How does a binder cover a patch of greasy side chains while also accommodating the charges and backbone groups around it? That is the problem posed by our target, a lipocalin-like domain-containing protein from Flavobacteriaceae. The site is a face of β-strands and adjoining loops, where leucines, isoleucines and aromatic rings lie among acidic and basic residues.

Here is the target sequence: MRRTVNFILMICCLSISNAQSGNSTCNTGSQAIVQPFVGEWEESDLKDGSEVFIGRLSTKLNLDDCVLTQRFISADSTFKYQSQGFVNPATQLWEETYVFNSGRYSKYLWIVDGDVLYTLRIGGSRHIDNQHGLKYIDIRKDQFTVVQEESIDGGVTWVKRDTTRIKRLH

Our starting binder is a nanobody of 118 residues: QVQLQESGGGLVQPGGSLRLSCAASGSTDSIYMIGWYRQVPGKERELVATINRKGDTNFADSARGRFTISRGNAKNTVYLQMNNLKPEDTAVYYCWSIQIGGGLSMTWGQGTQVTVSS

In silico complex, binder last:
């Protein structure tokens, strides 16, 4: 209840801002959805009440806030990705393409429902029968939590794989 | 689970109109967004139009102004009205939905052929 109000209110208010912009080519107000995630971050696994550092994340808005760019490097530098995202005009939702240092790619869609941001894998270089996505919760200016989930039965049941805490670098 | 069944495809002359239907069944209260993709053989599927739970509609540039999307009175059916059809609109049209339950899931229909030819 308390945790959702600012995020949701920004989405609602930005509909008015879009009407006043007039000249924005990618304008929808959707930038407010991704703005809390912009910055430089450390990501840690949450295990039994402790945090274990796993890597660093950089998130930026480019091209007049029309393009979202993310970059991740794991603590041991063996796992890396870059992403580029934009608002799809046919959904008015952010879509991202991730490219991994394995040479594979995956495409994700972002959806806000209540105070939770969900992602859903919508495509990629490999066919997978599993549904895979992230649930972003407890979103604050200086931290948020990501729960990685997978469903092997078409979204009927979900298994939690990982929970991470992402904290802003000072 | 959500199941989707398309209907309404067929052969139509250039400049003509066609109305596609998508009947959703199962856990339909969980549907966040529903809409239409199309696919020309040998190409990637292309999103055409969507309608969300609140009734907001959105369109790809190729469909804007010619296509409309609406929800039926009984609520588990979504329609794609396609006007002023062109040969370039020839494709298999797929109903598609996103559901929110424990997480997000995605469902595809089986597809319906639309052919626009003189």
């Amino acid at each position: 209840m308390r945790r959702t109000v600012n995020f949701i209110l920004m989405i609602c208010c930005l509909s008015i801002s879009n009407a006043q912009s007039g000249n924005s080519t990618c304008n929808t107000g959707s930038q407010a959805i991704v703005q809390p995630f912009v910055g430089e971050w450390e990501e840690s696994d949450l295990k039994d009440g402790s945090e274990v550092f796993i890597g660093r994340l950089s998130t930026k808005l480019n091209l007049d806030d029309c393009v979202l760019t993310q970059r991740f490097i794991s603590a041991d530098s063996t796992f890396k990705y870059q992403s580029q995202g934009f608002v799809n005009p046919a959904t008015q939702l952010w879509e991202e393409t991730y490219v991994f240092n394995s040479g594979r790619y995956s495409k994700y869609l972002w959806i806000v429902d209540g105070d939770v941001l969900y992602t859903l894998r919508i495509g990629g270089s490999r066919h997978i029968d599993n549904q895979h996505g992230l649930k972003y919760i407890d979103i604050r200016k200086d931290q948020f939590t990501v729960v990685q989930e997978e469903s092997i039965d078409g979204g009927v049941t979900w298994v939690k794989r990982d929970t991470t805490r992402i904290k802003r670098l000072h | 689970q959500v199941q989707l069944q398309e209907s309404g495809g067929g052969l139509v002359q250039p400049g003509g109109s066609l109305r596609l239907s998508c009947a959703a069944s199962g856990s339909t209260d969980s549907i966040y967004m529903i809409g239409w993709y199309r696919q020309v053989p040998g190409k990637e599927r292309e999103l055409v139009a969507t309608i969300n739970r609140k009734g907001d509609t959105n369109f790809a540039d190729s469909a804007r102004g010619r296509f409309t999307i609406s929800r039926g009175n009984a609520k588990n059916t979504v329609y794609l009205q396609m006007n002023n059809l062109k040969p370039e609109d020839t494709a298999v049209y797929y109903c598609w939905s996103i559901q929110i339950g424990g997480g997000l899931s995605m469902t595809w229909g089986q597809g319906t052929q639309v052919t626009v030819s003189s």

Numbering runs sequentially along each chain, without an antibody scheme. All the structures here are modeled, and the effects on binding are estimates that no experiment has tested.

At the outset, the binder's CDR3 loop lies across target I111, Y118 and L120, CDR1 touches target T91, L93 and I111, and CDR2 meets the loop around target A90. Each trial makes one replacement in the parent sequence, meaning the best design so far, and only a predicted improvement is carried forward.

We begin in CDR3. With I100K, the predicted affinity of the binder for the target stays about where it was. The isoleucine rests against target D113 and Y118, and lysine keeps both contacts while forming a salt bridge to D113. However, binder G102 loses its backbone hydrogen bond to target K135, and binder L104 leaves target T119 and L120. The gain and the losses may cancel.

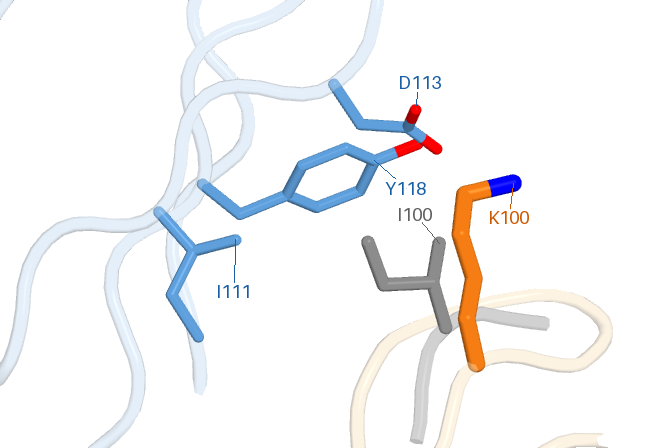
I100K is shown with the old side chain in gray, the new one in orange, and target I111, D113 and Y118 in blue. In every panel, a dashed line is a polar contact in that particular model; some don't hold up in repeat predictions, and the text doesn't count them.

On the matter of M106E, also in CDR3, computed binding is essentially unaffected. Methionine lies against target I122, whereas glutamate lies against target L120. One nonpolar neighbor is exchanged for another, and the new charge finds no salt bridge.

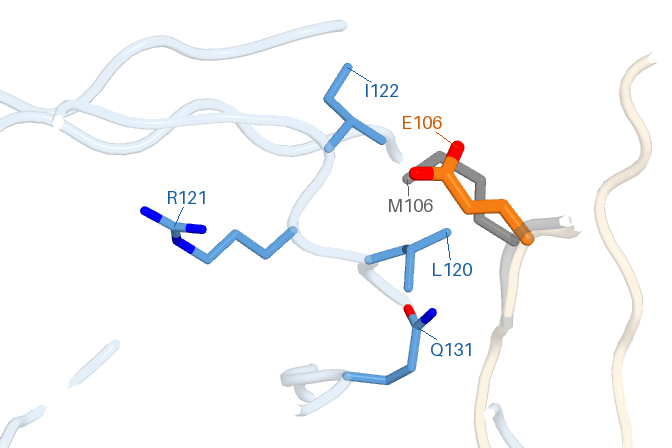
M106E is shown with target L120, R121, I122 and Q131.

As for F59Y in CDR2, the binder is expected to bind about as well as before. Either ring only grazes target P89 and A90, so the added hydroxyl probably has little to work with.

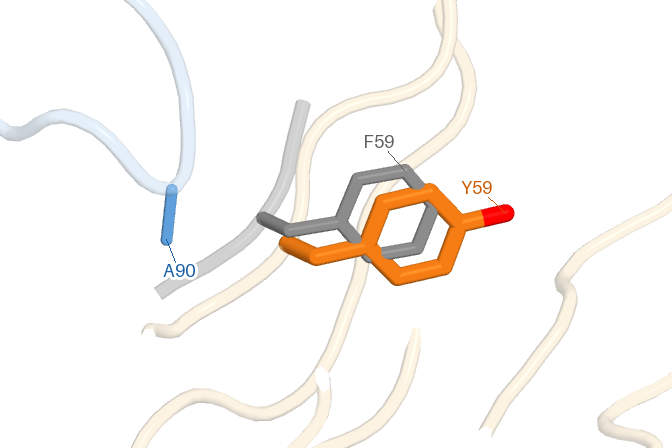
F59Y is shown beside target A90.

In the M33H variant, altered in CDR1, the binder's modeled hold on the target is weaker. Methionine nestles against target T91 and L93, while histidine merely brushes L93 and I111. Binder Y32 gains a hydrogen bond to the backbone of target V112, but those from binder T50 to target A90 and binder G102 to target K135 disappear. A rigid, polar ring seems a poor substitute for the flexible, nonpolar chain.

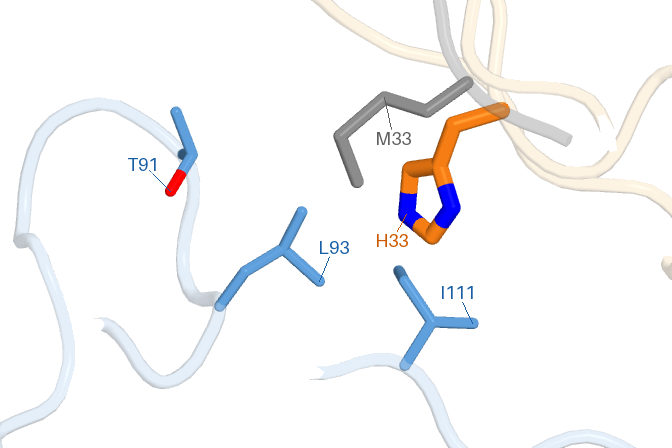
M33H is shown with target T91, L93 and I111.

According to the calculations, I100T in CDR3 appears to boost binding. Isoleucine could only lean on target D113, whereas threonine keeps the branched shape and offers the carboxylate a hydrogen bond. Binder Y32 also settles against target V112 and D113, hydrogen bonding to the V112 backbone. These gains apparently outweigh the losses, which include the touch of position 100 on target Y118 and the bond from binder G102 to target K135. I100T enters the parent sequence.

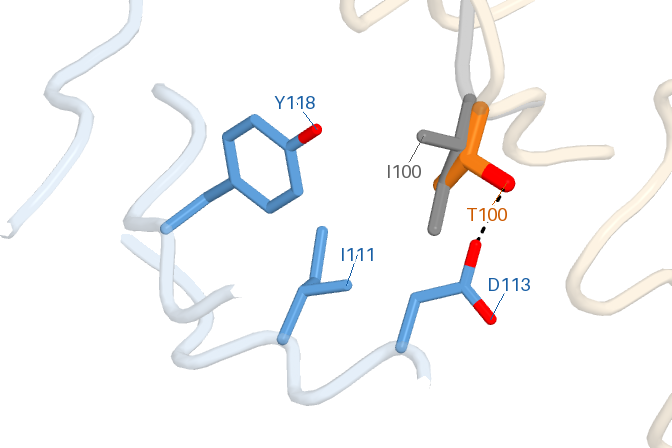
I100T is shown with target I111, D113 and Y118.

Our model suggests that Y32M in CDR1 severely hinders recognition of the target. The tyrosine spans target I111, V112 and D113 and bonds to the V112 backbone. With methionine, the binder cannot be placed reliably, so we have no new contacts to read. Losing both the ring and its hydroxyl is a plausible cause.

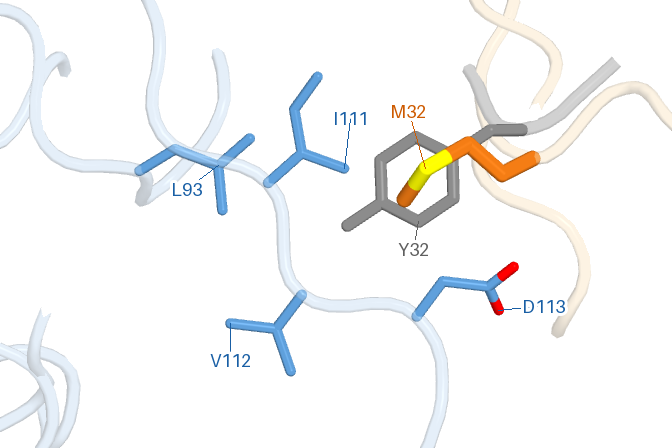
Y32M is shown with target L93, I111, V112 and D113.

With S105I in CDR3, the predicted affinity falls sharply. Serine and isoleucine both touch target G155, but the neighboring binder residue, M106, loses contact with target I122. A bulkier, branched side chain may displace this stretch of the loop, although the visible change is small for so large a penalty.

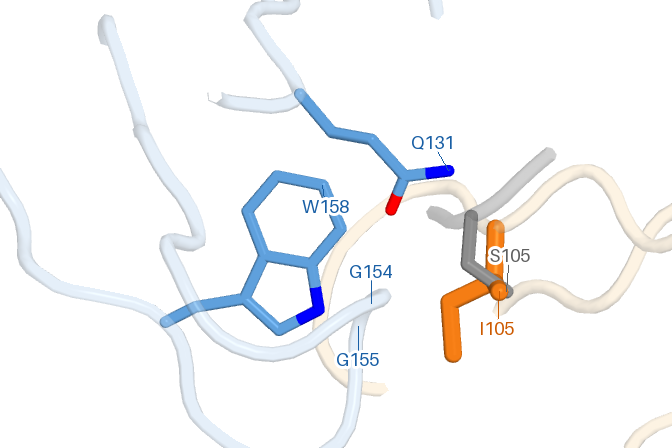
S105I is shown with target Q131, G154, G155 and W158.

When it comes to Y32G in CDR1, computed binding suffers badly. Glycine removes the whole side chain that lay along target I111, V112 and D113, and no trustworthy arrangement of the complex emerges. It may also loosen the loop, since glycine allows the backbone more freedom.

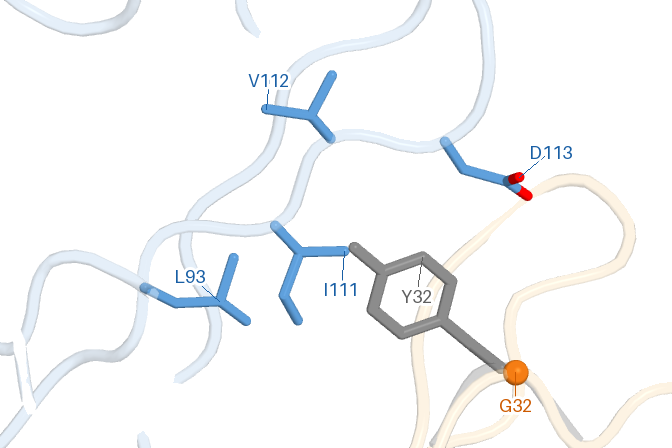
The Y32G variant is laid onto the earlier design's pose, with target L93, I111, V112 and D113.

As for T100E in CDR3, the binder ends up binding far worse in the prediction. Threonine donates a hydrogen bond to target D113, and glutamate would bring a negative charge up to that same acid. The model settles on no dependable placement, so repulsion is an inference. It does fit the series, in which isoleucine and lysine are comparable and threonine is preferred.

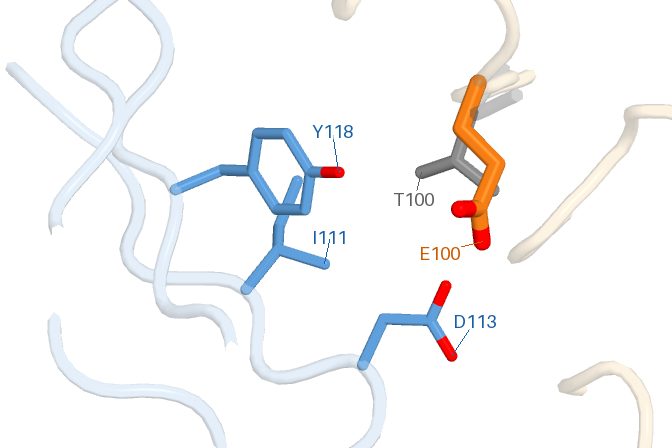
T100E is shown with target I111, D113 and Y118.

In the Y32S variant, back in CDR1, the binder's predicted hold is roughly unchanged. Serine gives up the tyrosine's contacts for a hydrogen bond to target D113, and the binder shifts. Binder Y37 now bonds to the backbone of target T91, binder E44 switches from target Y105 to N88, and binder M33 leaves target T91 and L93. The ring thus seems dispensable when another arrangement compensates. The parent sequence keeps its tyrosine.

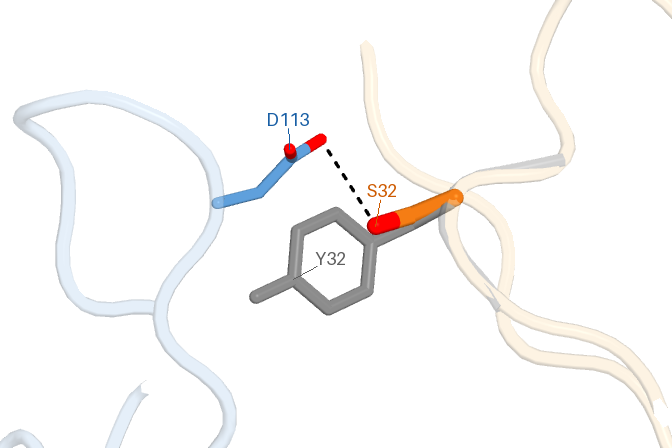
Y32S is shown beside target D113, with the old binder laid onto the new pose.

By our estimates, S105E in CDR3 appears to compromise binding severely. Serine sits against target G155, and with glutamate the binder's position becomes too uncertain to interpret. Since both a nonpolar and a charged replacement fare poorly here, the shared difficulty may be their size.

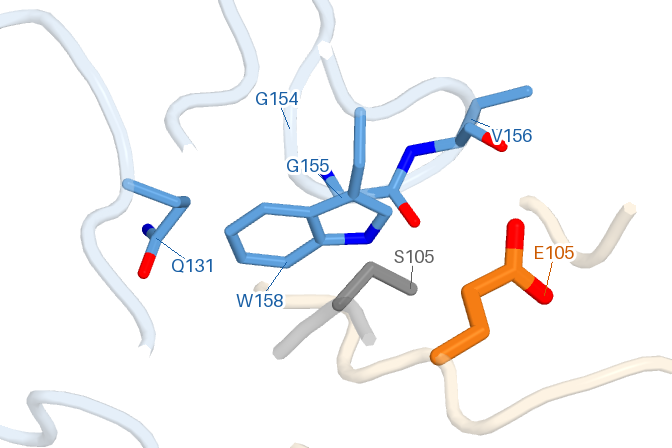
S105E is shown with target Q131, G154, G155, V156 and W158.

Our model suggests that G103R in CDR3 enhances recognition of the target. Glycine hardly reaches target W158. Arginine lies against that ring and forms a salt bridge with target E149, and its long chain and flat, positive tip seem well suited to an aromatic residue beside an acid. Binder L104 loses a backbone hydrogen bond to W158, but binder T100, S105 and M106 gain contacts with target Y118, W158 and Q131, respectively. G103R joins I100T in the parent sequence.

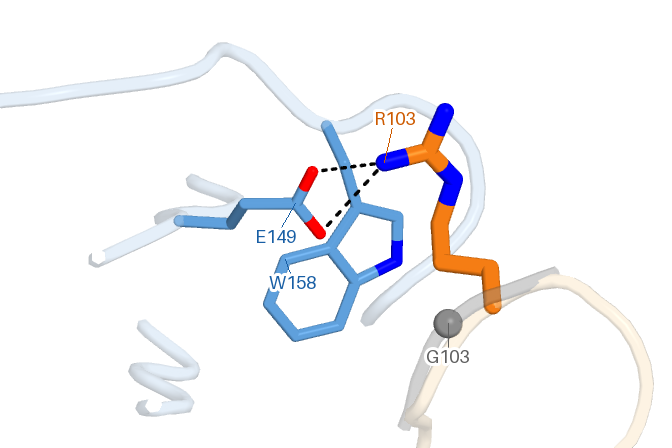
G103R is shown with target E149 and W158.

With I98Q in CDR3, the expected affinity drops steeply. Isoleucine covers target I111 and L120, in the nonpolar middle of the site. The glutamine variant yields no reliable complex, perhaps because its amide would have to shed water there without finding a hydrogen-bonding partner.

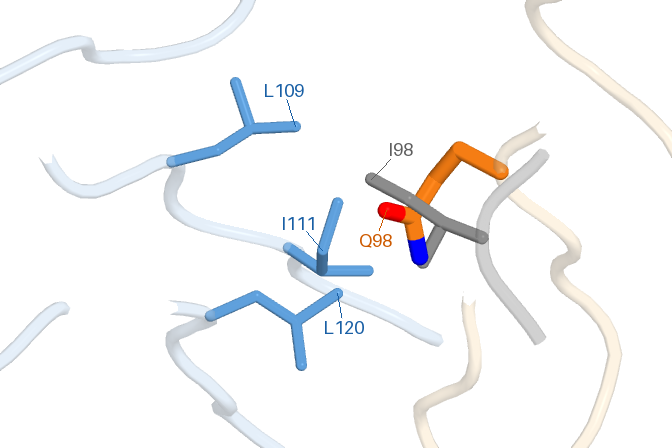
I98Q is shown with target L109, I111 and L120.

On the matter of L104F in CDR3, predicted binding suffers. Phenylalanine keeps the leucine's contacts with target Y118 and L120, and its backbone bonds to target W158. Binder Q1 and W96 pick up target V156 and L109, while binder S105 and M106 lose target W158 and Q131. The larger ring may unsettle its neighbors in the loop, though these mixed changes do not clearly explain the result.

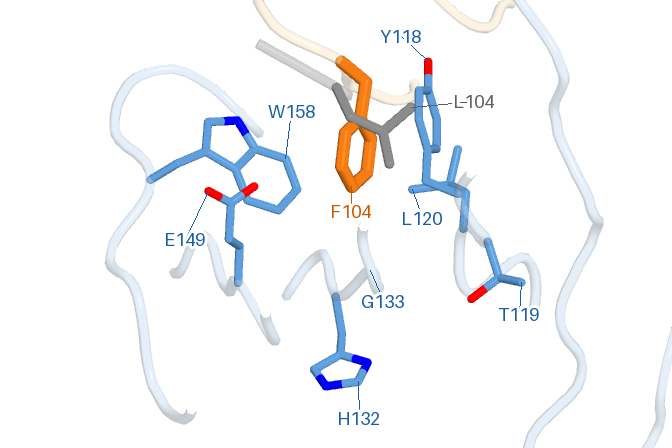
L104F is shown with target residues including Y118, L120, E149 and W158.

As for L104M, the modeled binder ends up binding about as well as before. Methionine retains target Y118 and L120 and also reaches I111 and T119. The cost of ordering a more flexible chain may offset that wider coverage, and leucine stays in the parent sequence.

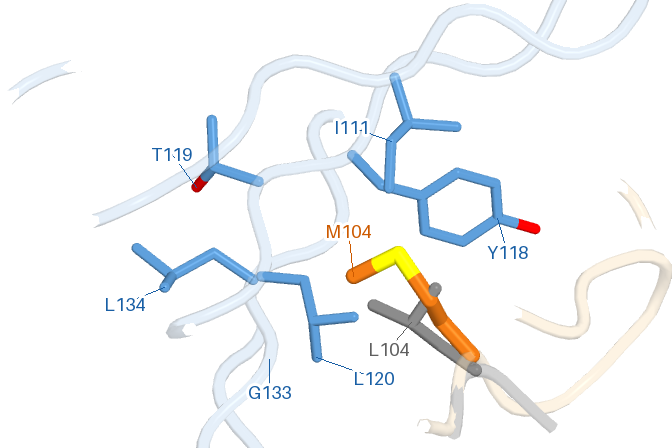
L104M is shown with target I111, Y118, T119, L120, G133 and L134.

In the L104I variant, the binder's computed hold on the target is stronger. Isoleucine keeps target Y118 and L120 and adds I111 and G133, while binder R103 now nestles against its salt-bridge partner, target E149. Leucine and isoleucine are the same size, and methionine also reached I111, so the advantage probably lies in shape, with the branch moved next to the backbone. L104I is carried forward with I100T and G103R.

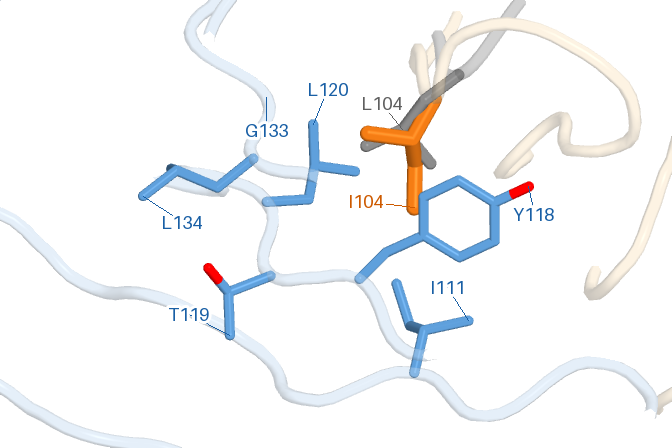
L104I is shown with target I111, Y118, T119, L120, G133 and L134.

In the calculations, Y32D in CDR1 appears to compromise binding greatly. Where tyrosine lay along target I111, V112 and D113, aspartate makes no lasting contact. Target D113 also loses its salt bridge with binder R53 and its hydrogen bond with binder T100, and binder I98 leaves target L120. New framework contacts evidently do not make up for this. As with T100E, an acid placed near target D113 may be repelled.

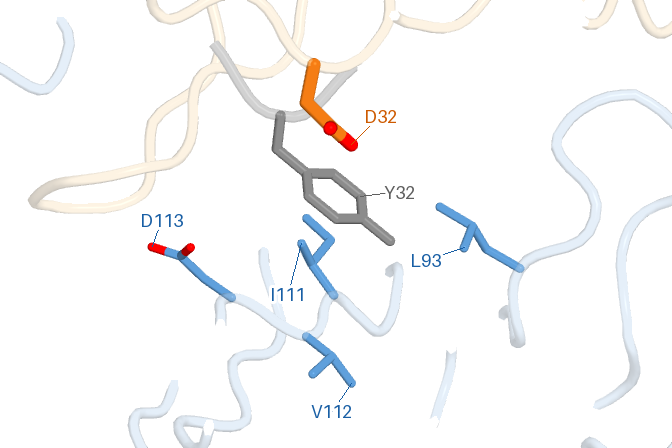
Y32D is shown with target L93, I111, V112 and D113.

Our model suggests that I98F in CDR3 strongly hinders recognition of the target. Phenylalanine still touches target I111 and L120 and even adds Y118, but the binder moves. Binder L47 and N58 gain contacts around target T91, while binder Y32 no longer rests against target V112 and binder M33 leaves target T91 and L93. The ring seems too bulky to fit without dislodging CDR1, so isoleucine stays.

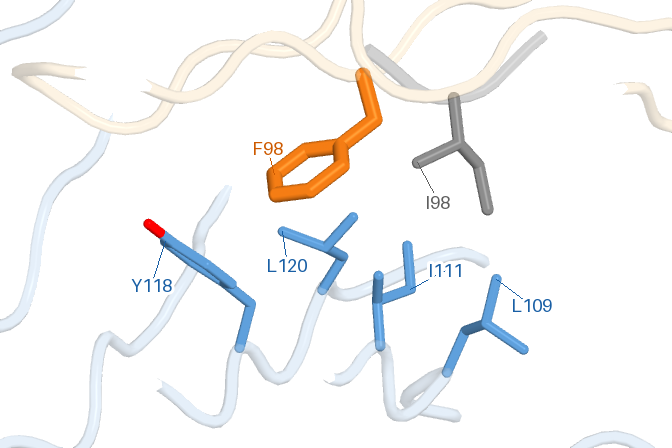
I98F is shown with target L109, I111, Y118 and L120.

The best design overall therefore carries I100T, G103R and L104I, all in CDR3. It is predicted to bind far better than the starting nanobody, and its interface is modeled with confidence.

Here is its sequence: QVQLQESGGGLVQPGGSLRLSCAASGSTDSIYMIGWYRQVPGKERELVATINRKGDTNFADSARGRFTISRGNAKNTVYLQMNNLKPEDTAVYYCWSIQTGGRISMTWGQGTQVTVSS

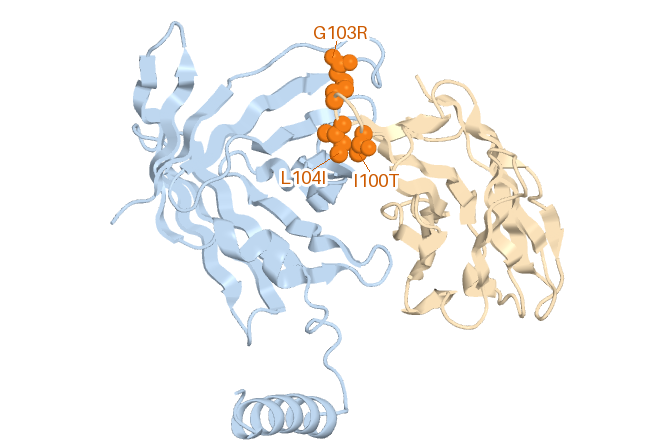
The whole final complex is shown with the target in pale blue, the binder in pale orange, and the side chains that differ from the start as orange spheres.

So what does this target want from a binder? Over the nonpolar center, formed by target I111, Y118 and L120, the predictions favor compact, branched aliphatic side chains, with isoleucine at both binder positions 98 and 104. Around that center they favor matched polar partners. At binder position 100, that means a small hydrogen-bond donor, threonine, for target D113, which also pairs with binder R53. At position 103, it means arginine for target E149 and W158.

In CDR1, the predictions favor keeping binder Y32 along target I111 to D113, although serine does about as well in a shifted pose, and keeping the flexible M33 against target T91 and L93. Binder L47, T50 and N58 hold the loop around target A90, though no trial tests them. Binder position 105 seems best left small, while positions 59 and 106 each tolerate the one replacement tried.

The predictions argue against acids at binder positions 32 and 100, methionine or glycine at 32, histidine at 33, a polar amide at 98, phenylalanine at 98 or 104, and larger side chains at 105. Throughout, they favor judging a new contact together with what it costs the rest of the interface.